Student: The target is a MIP18 family-like domain-containing protein from Candidatus Bipolaricaulota.

Its sequence, possibly just one domain, is: MPTVGQVRAVLRGVLDPEIGINVVDLGLIYAVQVEGERITVEMTLTSPSCPLASALPAQAERVLHERFPDYKVNVALVWEPHWSPEMMAEDVRRQLGAQ

The starting design, an 87-residue minibinder, is: PPSPRFVRLYRRERDRLLRKAARRLGISPRNVDGGEERVARAVIRLIDAEWERDPEMRAVRRSLRDNMEHLVPLFARLAGMARAARQ

Co-folded model of the target and the binder:
Amino acid sequence: MPTVGQVRAVLRGVLDPEIGINVVDLGLIYAVQVEGERITVEMTLTSPSCPLASALPAQAERVLHERFPDYKVNVALVWEPHWSPEMMAEDVRRQLGAQ
Amino acid sequence: PPSPRFVRLYRRERDRLLRKAARRLGISPRNVDGGEERVARAVIRLIDAEWERDPEMRAVRRSLRDNMEHLVPLFARLAGMARAARQ
């Protein structure tokens, strides 16, 4: 049974198309649940108006199903709480400062 | 969600305008790092300066312009956070 940490590690392969940072480090993943043969993820977007970002939940489902083929994957798009840059991992913010 | 055709046109137009904006600013189109706000503002100016007669492409450009308007304050915030982290 995959752990929440293993699910998040797979999701680090999914990049936000406008910022180019993975969805986990951006703080876009609000919840991960692994129960029985199901993986449920709640995620948000940095911008509700970006047509490219609307495909992120489906992309996340695909990479998770590819890694965990025996699991039913559901990635739900949620809007509460509203995302803000302060939700990014602290290491990412420091890395932005070095550049 | 937008149609697959709209998404393809949007991506193609976005990439074209991002490259054009970056070149005008002297920023590498392969690595915009540190110049994201300036490039986003330049894309908005390019859209506003160019007349588009095709209604489908007008809709694509309007959507792109709206998204760049959302990204400008986000990139400004990220740049401010980066400056604070260096101090």

Where does it sit?

Tutor: Its first helix lies against the target's Pro17, Glu18, Pro51 and Leu52. Its third runs from the target's Ser47 and Cys50 across Ile19, Trp83, Pro85 and Met88 to Leu96. Every structure and binding change here comes from prediction, with nothing measured at the bench.

Student: Take the binder edits Arg14→Gln, Asp33→Arg and Asn67→His. Arg14, in helix 1, salt-bridges to the target's Glu18, hydrogen-bonds to Pro17's backbone and touches Leu52. Asp33, in a loop, has no lasting contact. Asn67, in helix 3, hydrogen-bonds to the target's Glu18 and Ser47 and touches Cys50.

Tutor: This mutant is predicted to bind much more weakly, with no reliable placement on the target. Disturbing both partners of Glu18 may be responsible, but the edits can't be separated.

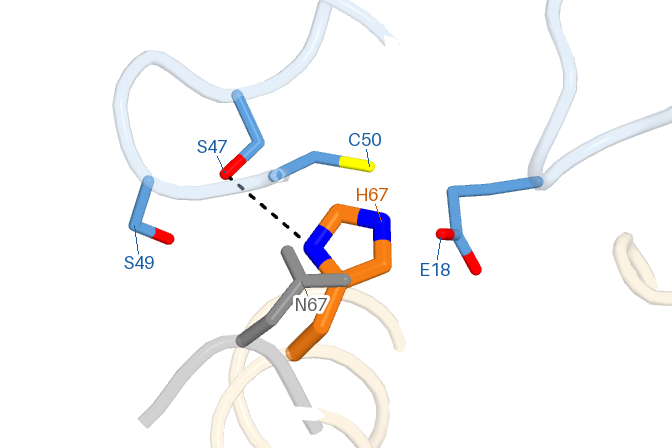
Asn67→His near the target's Glu18, Ser47 and Cys50, with the old side chain gray, the new one orange and target residues blue. Dashes in these pictures mark polar contacts in a single prediction; the text goes by what most predictions agree on, which may be fewer bonds.

Student: What about Leu78→Ala? That helix 3 leucine rests on the target's Met88.

Tutor: Predicted binding is far weaker, and the docking becomes uncertain. In the starting design, the leucine probably supplies hydrophobic contact that a methyl group can't replace.

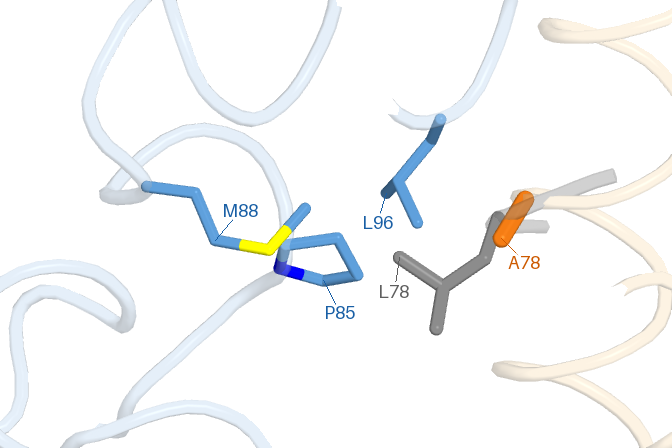
Leu78→Ala, overlaid on the earlier pose, with the target's Pro85, Met88 and Leu96.

Student: And Arg14→Lys, changing that partner of the target's Pro17, Glu18 and Leu52?

Tutor: The mutant is predicted to bind about as tightly, so the starting design remains the current lead. Lysine keeps the Glu18 salt bridge and drops the other two contacts, suggesting that the positive charge matters most.

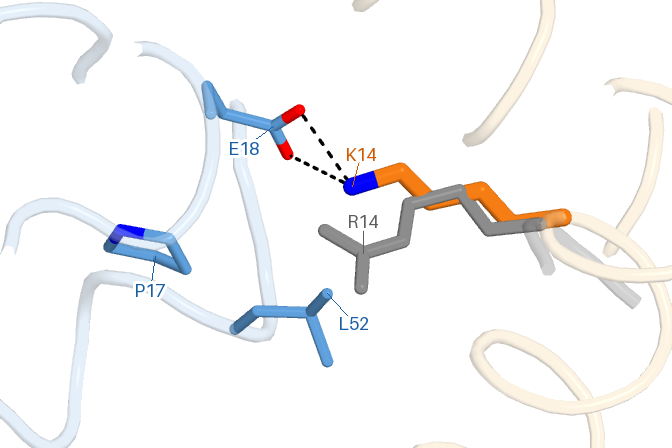
Arg14→Lys with the target's Pro17, Glu18 and Leu52.

Student: Suppose Glu36→Arg, Phe75→Tyr and Leu78→Ala come together. Glu36, in helix 2, has no stable contact. Phe75, in helix 3, grazes the target's Glu18 and Ile19, and Leu78 meets Met88.

Tutor: It is predicted to bind more tightly and becomes the current lead, carrying all three edits. Arg36 hydrogen-bonds to the target's Ile19 backbone and Gln99, and joins Tyr75 and Ala78 around Leu96. The binder's Gly35 also gains a backbone bond to Gln99. Since Ala78 alone was harmful, one or both companions apparently compensate, perhaps by gripping the target's C-terminal end.

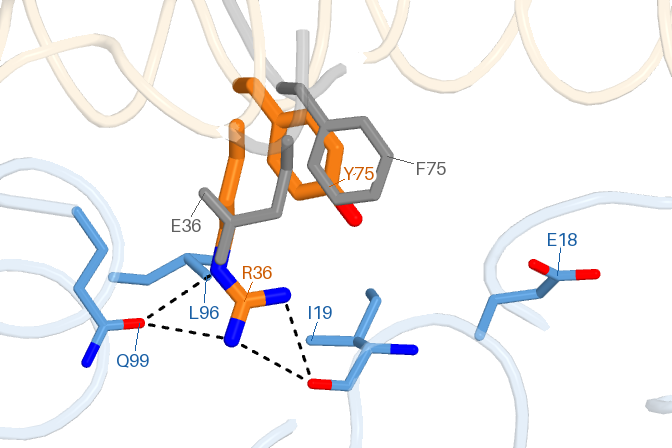
Glu36→Arg and Phe75→Tyr with the target's Glu18, Ile19, Leu96 and Gln99.

Student: From there, what of Pro2→Asp, Arg14→Tyr and Tyr75→Arg? Pro2, in the opening loop, touches the target's Pro51, Arg14 pairs with Glu18, and Tyr75 leans on Leu96.

Tutor: Much weaker binding is predicted, without a dependable pose. Two hydrophobic contacts become charged and the salt bridge is removed, and any of these could hurt.

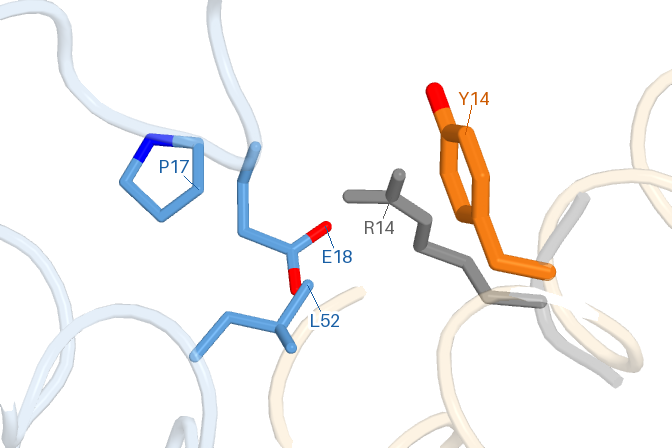
Arg14→Tyr, overlaid on the earlier pose, with the target's Pro17, Glu18 and Leu52.

Student: Arg53 sits in a binder loop with no persistent target contact. What does Arg53→Pro do?

Tutor: That mutant is predicted to bind more weakly. Pro53 stays off the target too, but elsewhere contacts shuffle, and Arg36 loses its hydrogen bond to the target's Gln99. Proline may reshape the loop; direct contacts don't explain the result.

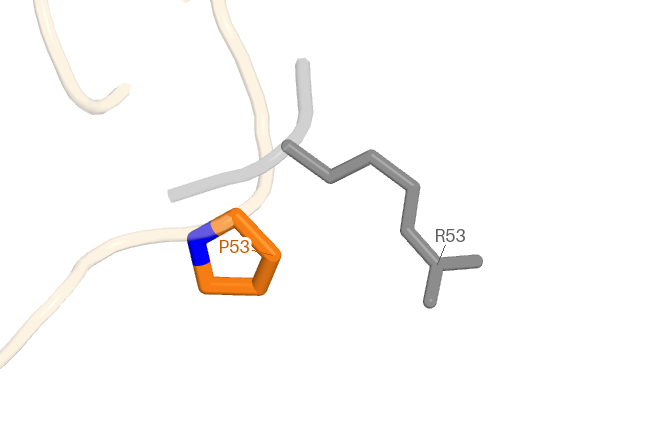
Arg53→Pro, with no target residue close enough to draw.

Student: How about Val32→Arg, Asn67→His and Arg77→Met? Val32, in a loop, brushes the target's Ala98 and Gln99. Asn67 hydrogen-bonds to Glu18 and touches Cys50, while Arg77, in helix 3, lies on Pro85 and salt-bridges to Glu86.

Tutor: The prediction is for far weaker binding. Arg32 only skims the target's Glu18. His67 and Met77 keep their packing but lose the hydrogen bond and salt bridge, and the binder's bonds to Gln99 disappear. Those polar losses plausibly add up.

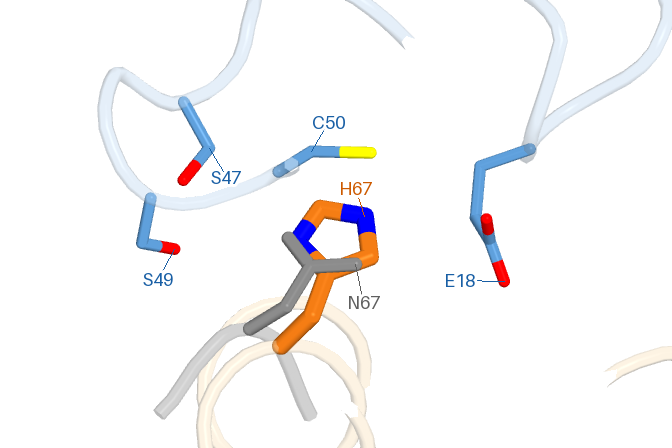
Asn67→His with the target's Glu18, Ser47, Ser49 and Cys50.

Student: And Leu71→Ala? In the current lead, this helix 3 residue hardly reaches the target's Glu18.

Tutor: It is predicted to bind much more weakly, and no convincing pose emerges. So faint a contact can't account for that. The leucine may instead support the binder's own packing.

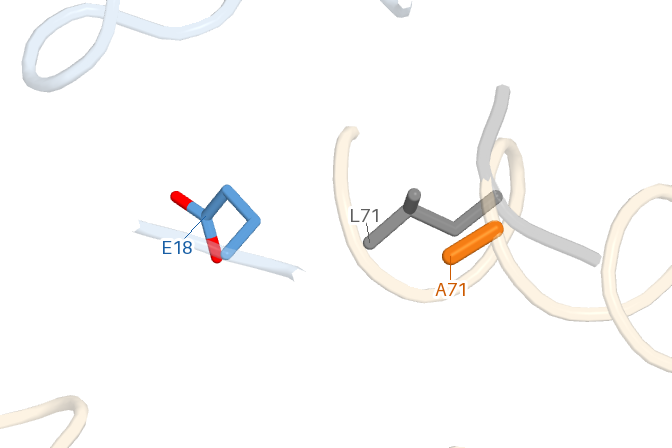
Leu71→Ala beside the target's Glu18.

Student: Consider Arg11→Asn, Arg14→Met and Arg36→Glu. Arg11, in helix 1, touches the target's Leu52, Arg14 pairs with Glu18, and Arg36 engages Ile19, Leu96 and Gln99.

Tutor: Predicted binding weakens sharply, leaving the placement unclear. Methionine can't form the salt bridge, and glutamate can't donate arginine's side-chain hydrogen bonds, though neither loss is isolated here.

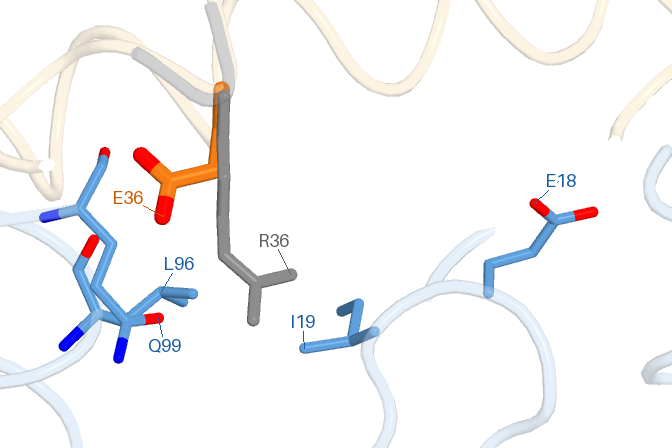
Arg36→Glu, overlaid on the earlier pose, with the target's Glu18, Ile19, Leu96 and Gln99.

Student: What happens with Gly35→Asn, Asp66→Thr and His70→Pro? Gly35, in a loop, makes its backbone bond to the target's Gln99. In helix 3, Asp66 grazes Ser49, and His70 hydrogen-bonds to Thr46's backbone and lies against Thr46 and Ser47.

Tutor: The mutant is expected to bind far more weakly. Asn35 and Pro70 lose hold of the target, while Thr66 still grazes Ser49. Proline lacks histidine's hydrogen-bond donor and may kink the helix, and the loop may need glycine's flexibility.

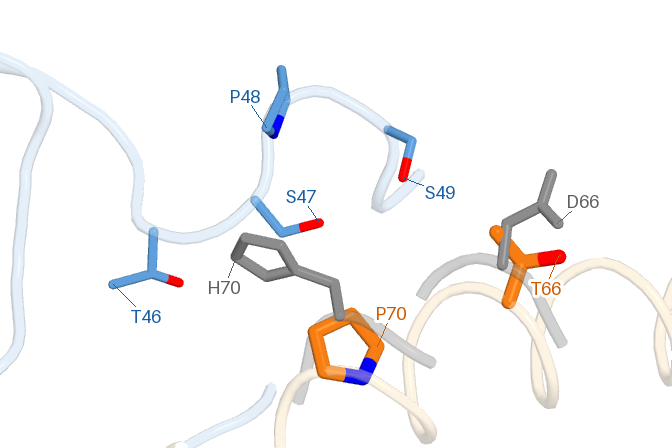
His70→Pro and Asp66→Thr with the target's Thr46, Ser47, Pro48 and Ser49.

Student: Then Phe6→Trp, Asp33→Ser and Ala78→Pro? Phe6, in helix 1, sits on the target's Pro51, Asp33 skims Gly97 through Gln99, and Ala78 touches Leu96.

Tutor: Binding is predicted to be much weaker. Trp6 keeps the Pro51 contact and Ser33 remains marginal, but Pro78 leaves Leu96, and the binder's Met81 loses the target's Arg93. A proline distorting helix 3 is a reasonable suspect.

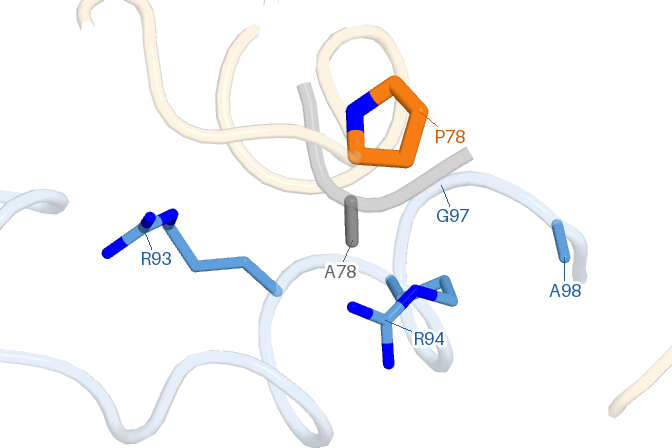
Ala78→Pro, with the old binder overlaid on the new pose, near the target's Arg93, Arg94, Gly97 and Ala98.

Student: How do Val32→Ile, Asn67→Ser and Ala78→Glu fare? Val32 brushes the target's Ala98 and Gln99, Asn67 meets Glu18 and Cys50, and Ala78 meets Leu96.

Tutor: They give a mutant predicted to bind far more weakly. The binder shifts, with Ser67 now hydrogen-bonding to the target's His82 backbone and neither Ile32 nor Glu78 holding a contact. A charge beside the hydrophobic Leu96, or a shorter side chain at 67, could unsettle the pose.

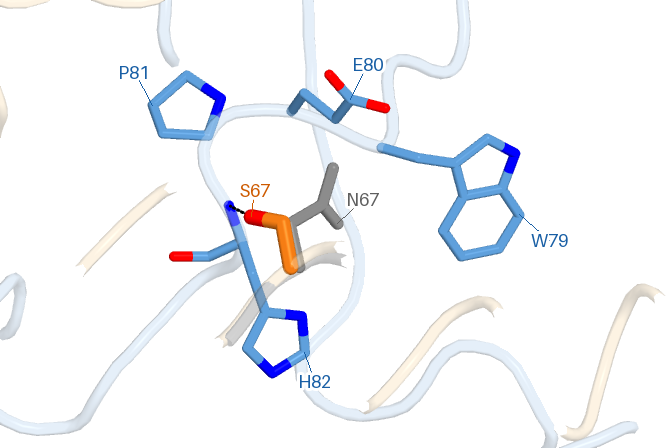
Asn67→Ser, with the old binder overlaid on the new pose, near the target's Trp79, Glu80, Pro81 and His82.

Student: What about Gly34→Gln, Met68→Gln and Ala79→Ile? Gly34, in a loop, just reaches the target's Gly97 and Gln99. In helix 3, Met68 grazes Glu18 and Ala79 grazes Gly97.

Tutor: Predicted binding is much weaker, with no trustworthy docking. Such light contacts explain little. Larger side chains at 34 and 79 might crowd their neighbors.

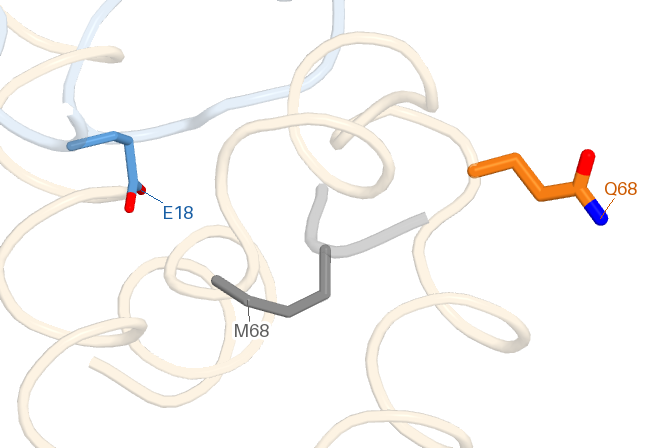
Met68→Gln, overlaid on the earlier pose, beside the target's Glu18.

Student: And Arg14→Tyr with Gly34→Asp and Met81→Asn? Arg14 pairs with the target's Glu18, Gly34 skims Gly97 and Gln99, and Met81, in helix 3, covers Pro85, Glu86 and Arg93.

Tutor: This combination is predicted to bind much more weakly. Tyr14 hydrogen-bonds to Glu18's backbone but offers no charge pairing. Asp34 and Asn81 make no lasting contact, and the bonds to Gln99 vanish. Asparagine is probably too short and polar to replace methionine, though it isn't tested alone.

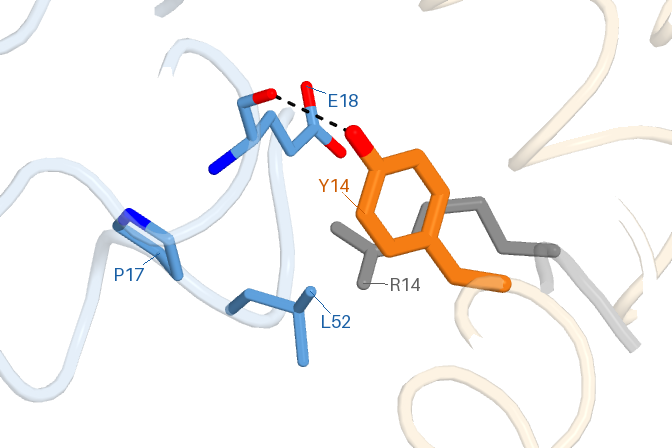
Arg14→Tyr with the target's Pro17, Glu18 and Leu52.

Student: Leu74, in helix 3, rests against the target's Trp83. What does Leu74→Val do?

Tutor: Tighter binding is predicted, and this mutant becomes the current lead. Val74 touches both Trp83 and Pro85, and the binder's Leu71 gains the target's Ile19, although Arg14 leaves Leu52. The shorter hydrophobic side chain may let the helix settle more snugly.

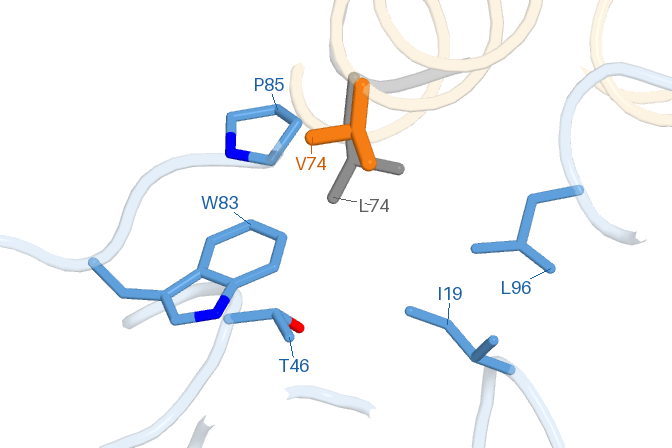
Leu74→Val with the target's Ile19, Thr46, Trp83, Pro85 and Leu96.

Student: And Val74→Trp, at that same spot against the target's Trp83 and Pro85?

Tutor: It is predicted to bind far more weakly. Tryptophan additionally reaches the target's Ile19, Thr46, Met88 and Leu96, but the binder's Leu71 loses Ile19, and Tyr75 and Ala78 lose Leu96. The bulky ring seems to prop its neighbors away, so one residue touching more needn't mean a better fit.

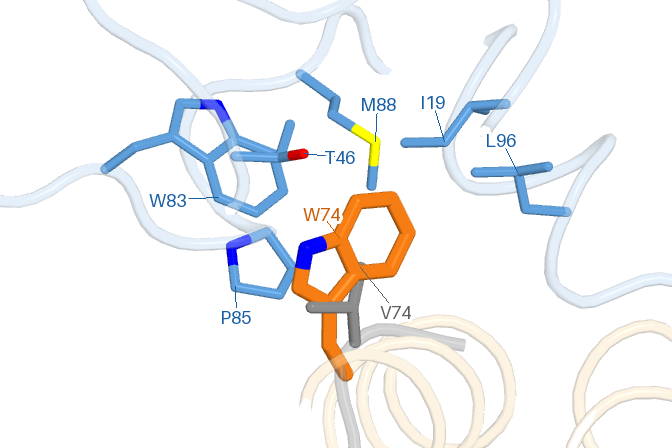
Val74→Trp with the target's Ile19, Thr46, Trp83, Pro85, Met88 and Leu96.

Student: What of Asn67→Met, Tyr75→Ile and Arg86→Tyr, all in helix 3? Asn67 now hydrogen-bonds to the target's Ser47 and touches Cys50, Tyr75 leans on Leu96, and Arg86 has no regular contact.

Tutor: The mutant is predicted to bind much more weakly. Met67 touches Glu18, Ser47 and Cys50 without hydrogen-bonding, and Tyr86 stays unengaged. Ile75 scarcely reaches Leu96, which Arg36 also loses. The missing bond and the thinner packing may both contribute.

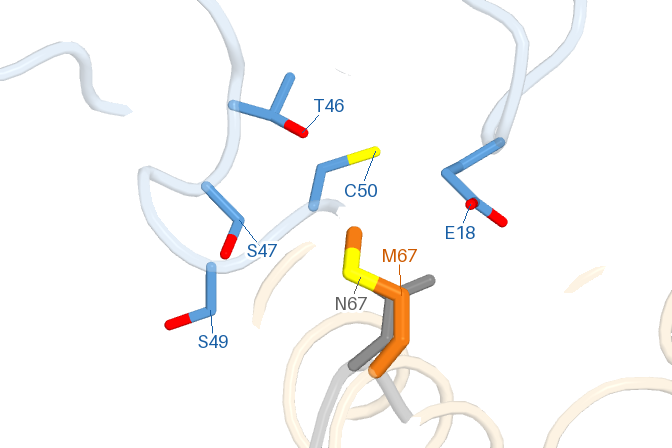
Asn67→Met with the target's Glu18, Thr46, Ser47, Ser49 and Cys50.

Student: Which design comes out best overall?

Tutor: The one carrying Glu36→Arg, Leu74→Val, Phe75→Tyr and Leu78→Ala. It has a confidently modelled interface and is predicted to bind far more tightly than the start.

Its sequence is: PPSPRFVRLYRRERDRLLRKAARRLGISPRNVDGGRERVARAVIRLIDAEWERDPEMRAVRRSLRDNMEHLVPVYARAAGMARAARQ

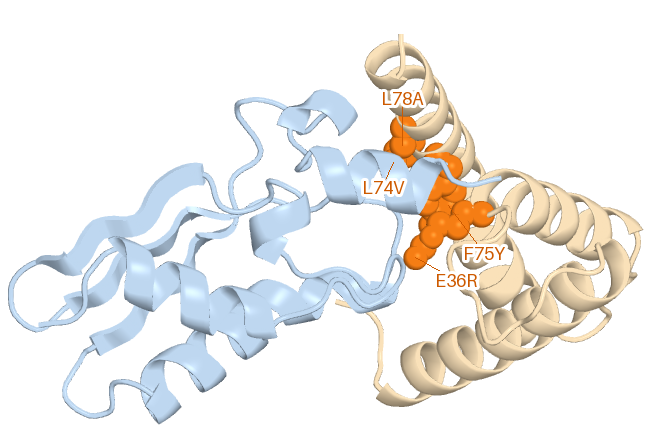
The final complex, with the target pale blue, the binder pale orange and side chains that differ from the start as orange spheres.

Student: So what does this target want from a binder?

Tutor: The predictions favor a positive residue at binder position 14 facing the target's Glu18, a compact hydrophobic one at 74 against Trp83 and Pro85, and leucine kept at 71. They favor Arg36, Tyr75 and Ala78 as a set around the target's Leu96, with Arg36 bonding to Ile19's backbone.

Other preferences are less certain, since these positions change only in groups or not at all. The best design has hydrogen-bonding Asn67 and His70 at the target's Ser47 and Thr46, Arg77 paired with Glu86, and Met81 across Pro85 and Arg93. Its Pro2, Phe6 and Tyr10 offer nonpolar surface to the target's Pro51.

The predictions argue against a bulky ring at binder position 74, alanine at 78 without its companions, and proline at 53. More tentatively, avoid prolines within helix 3, charges at 75 or 78, and replacing the glycines at 34 and 35.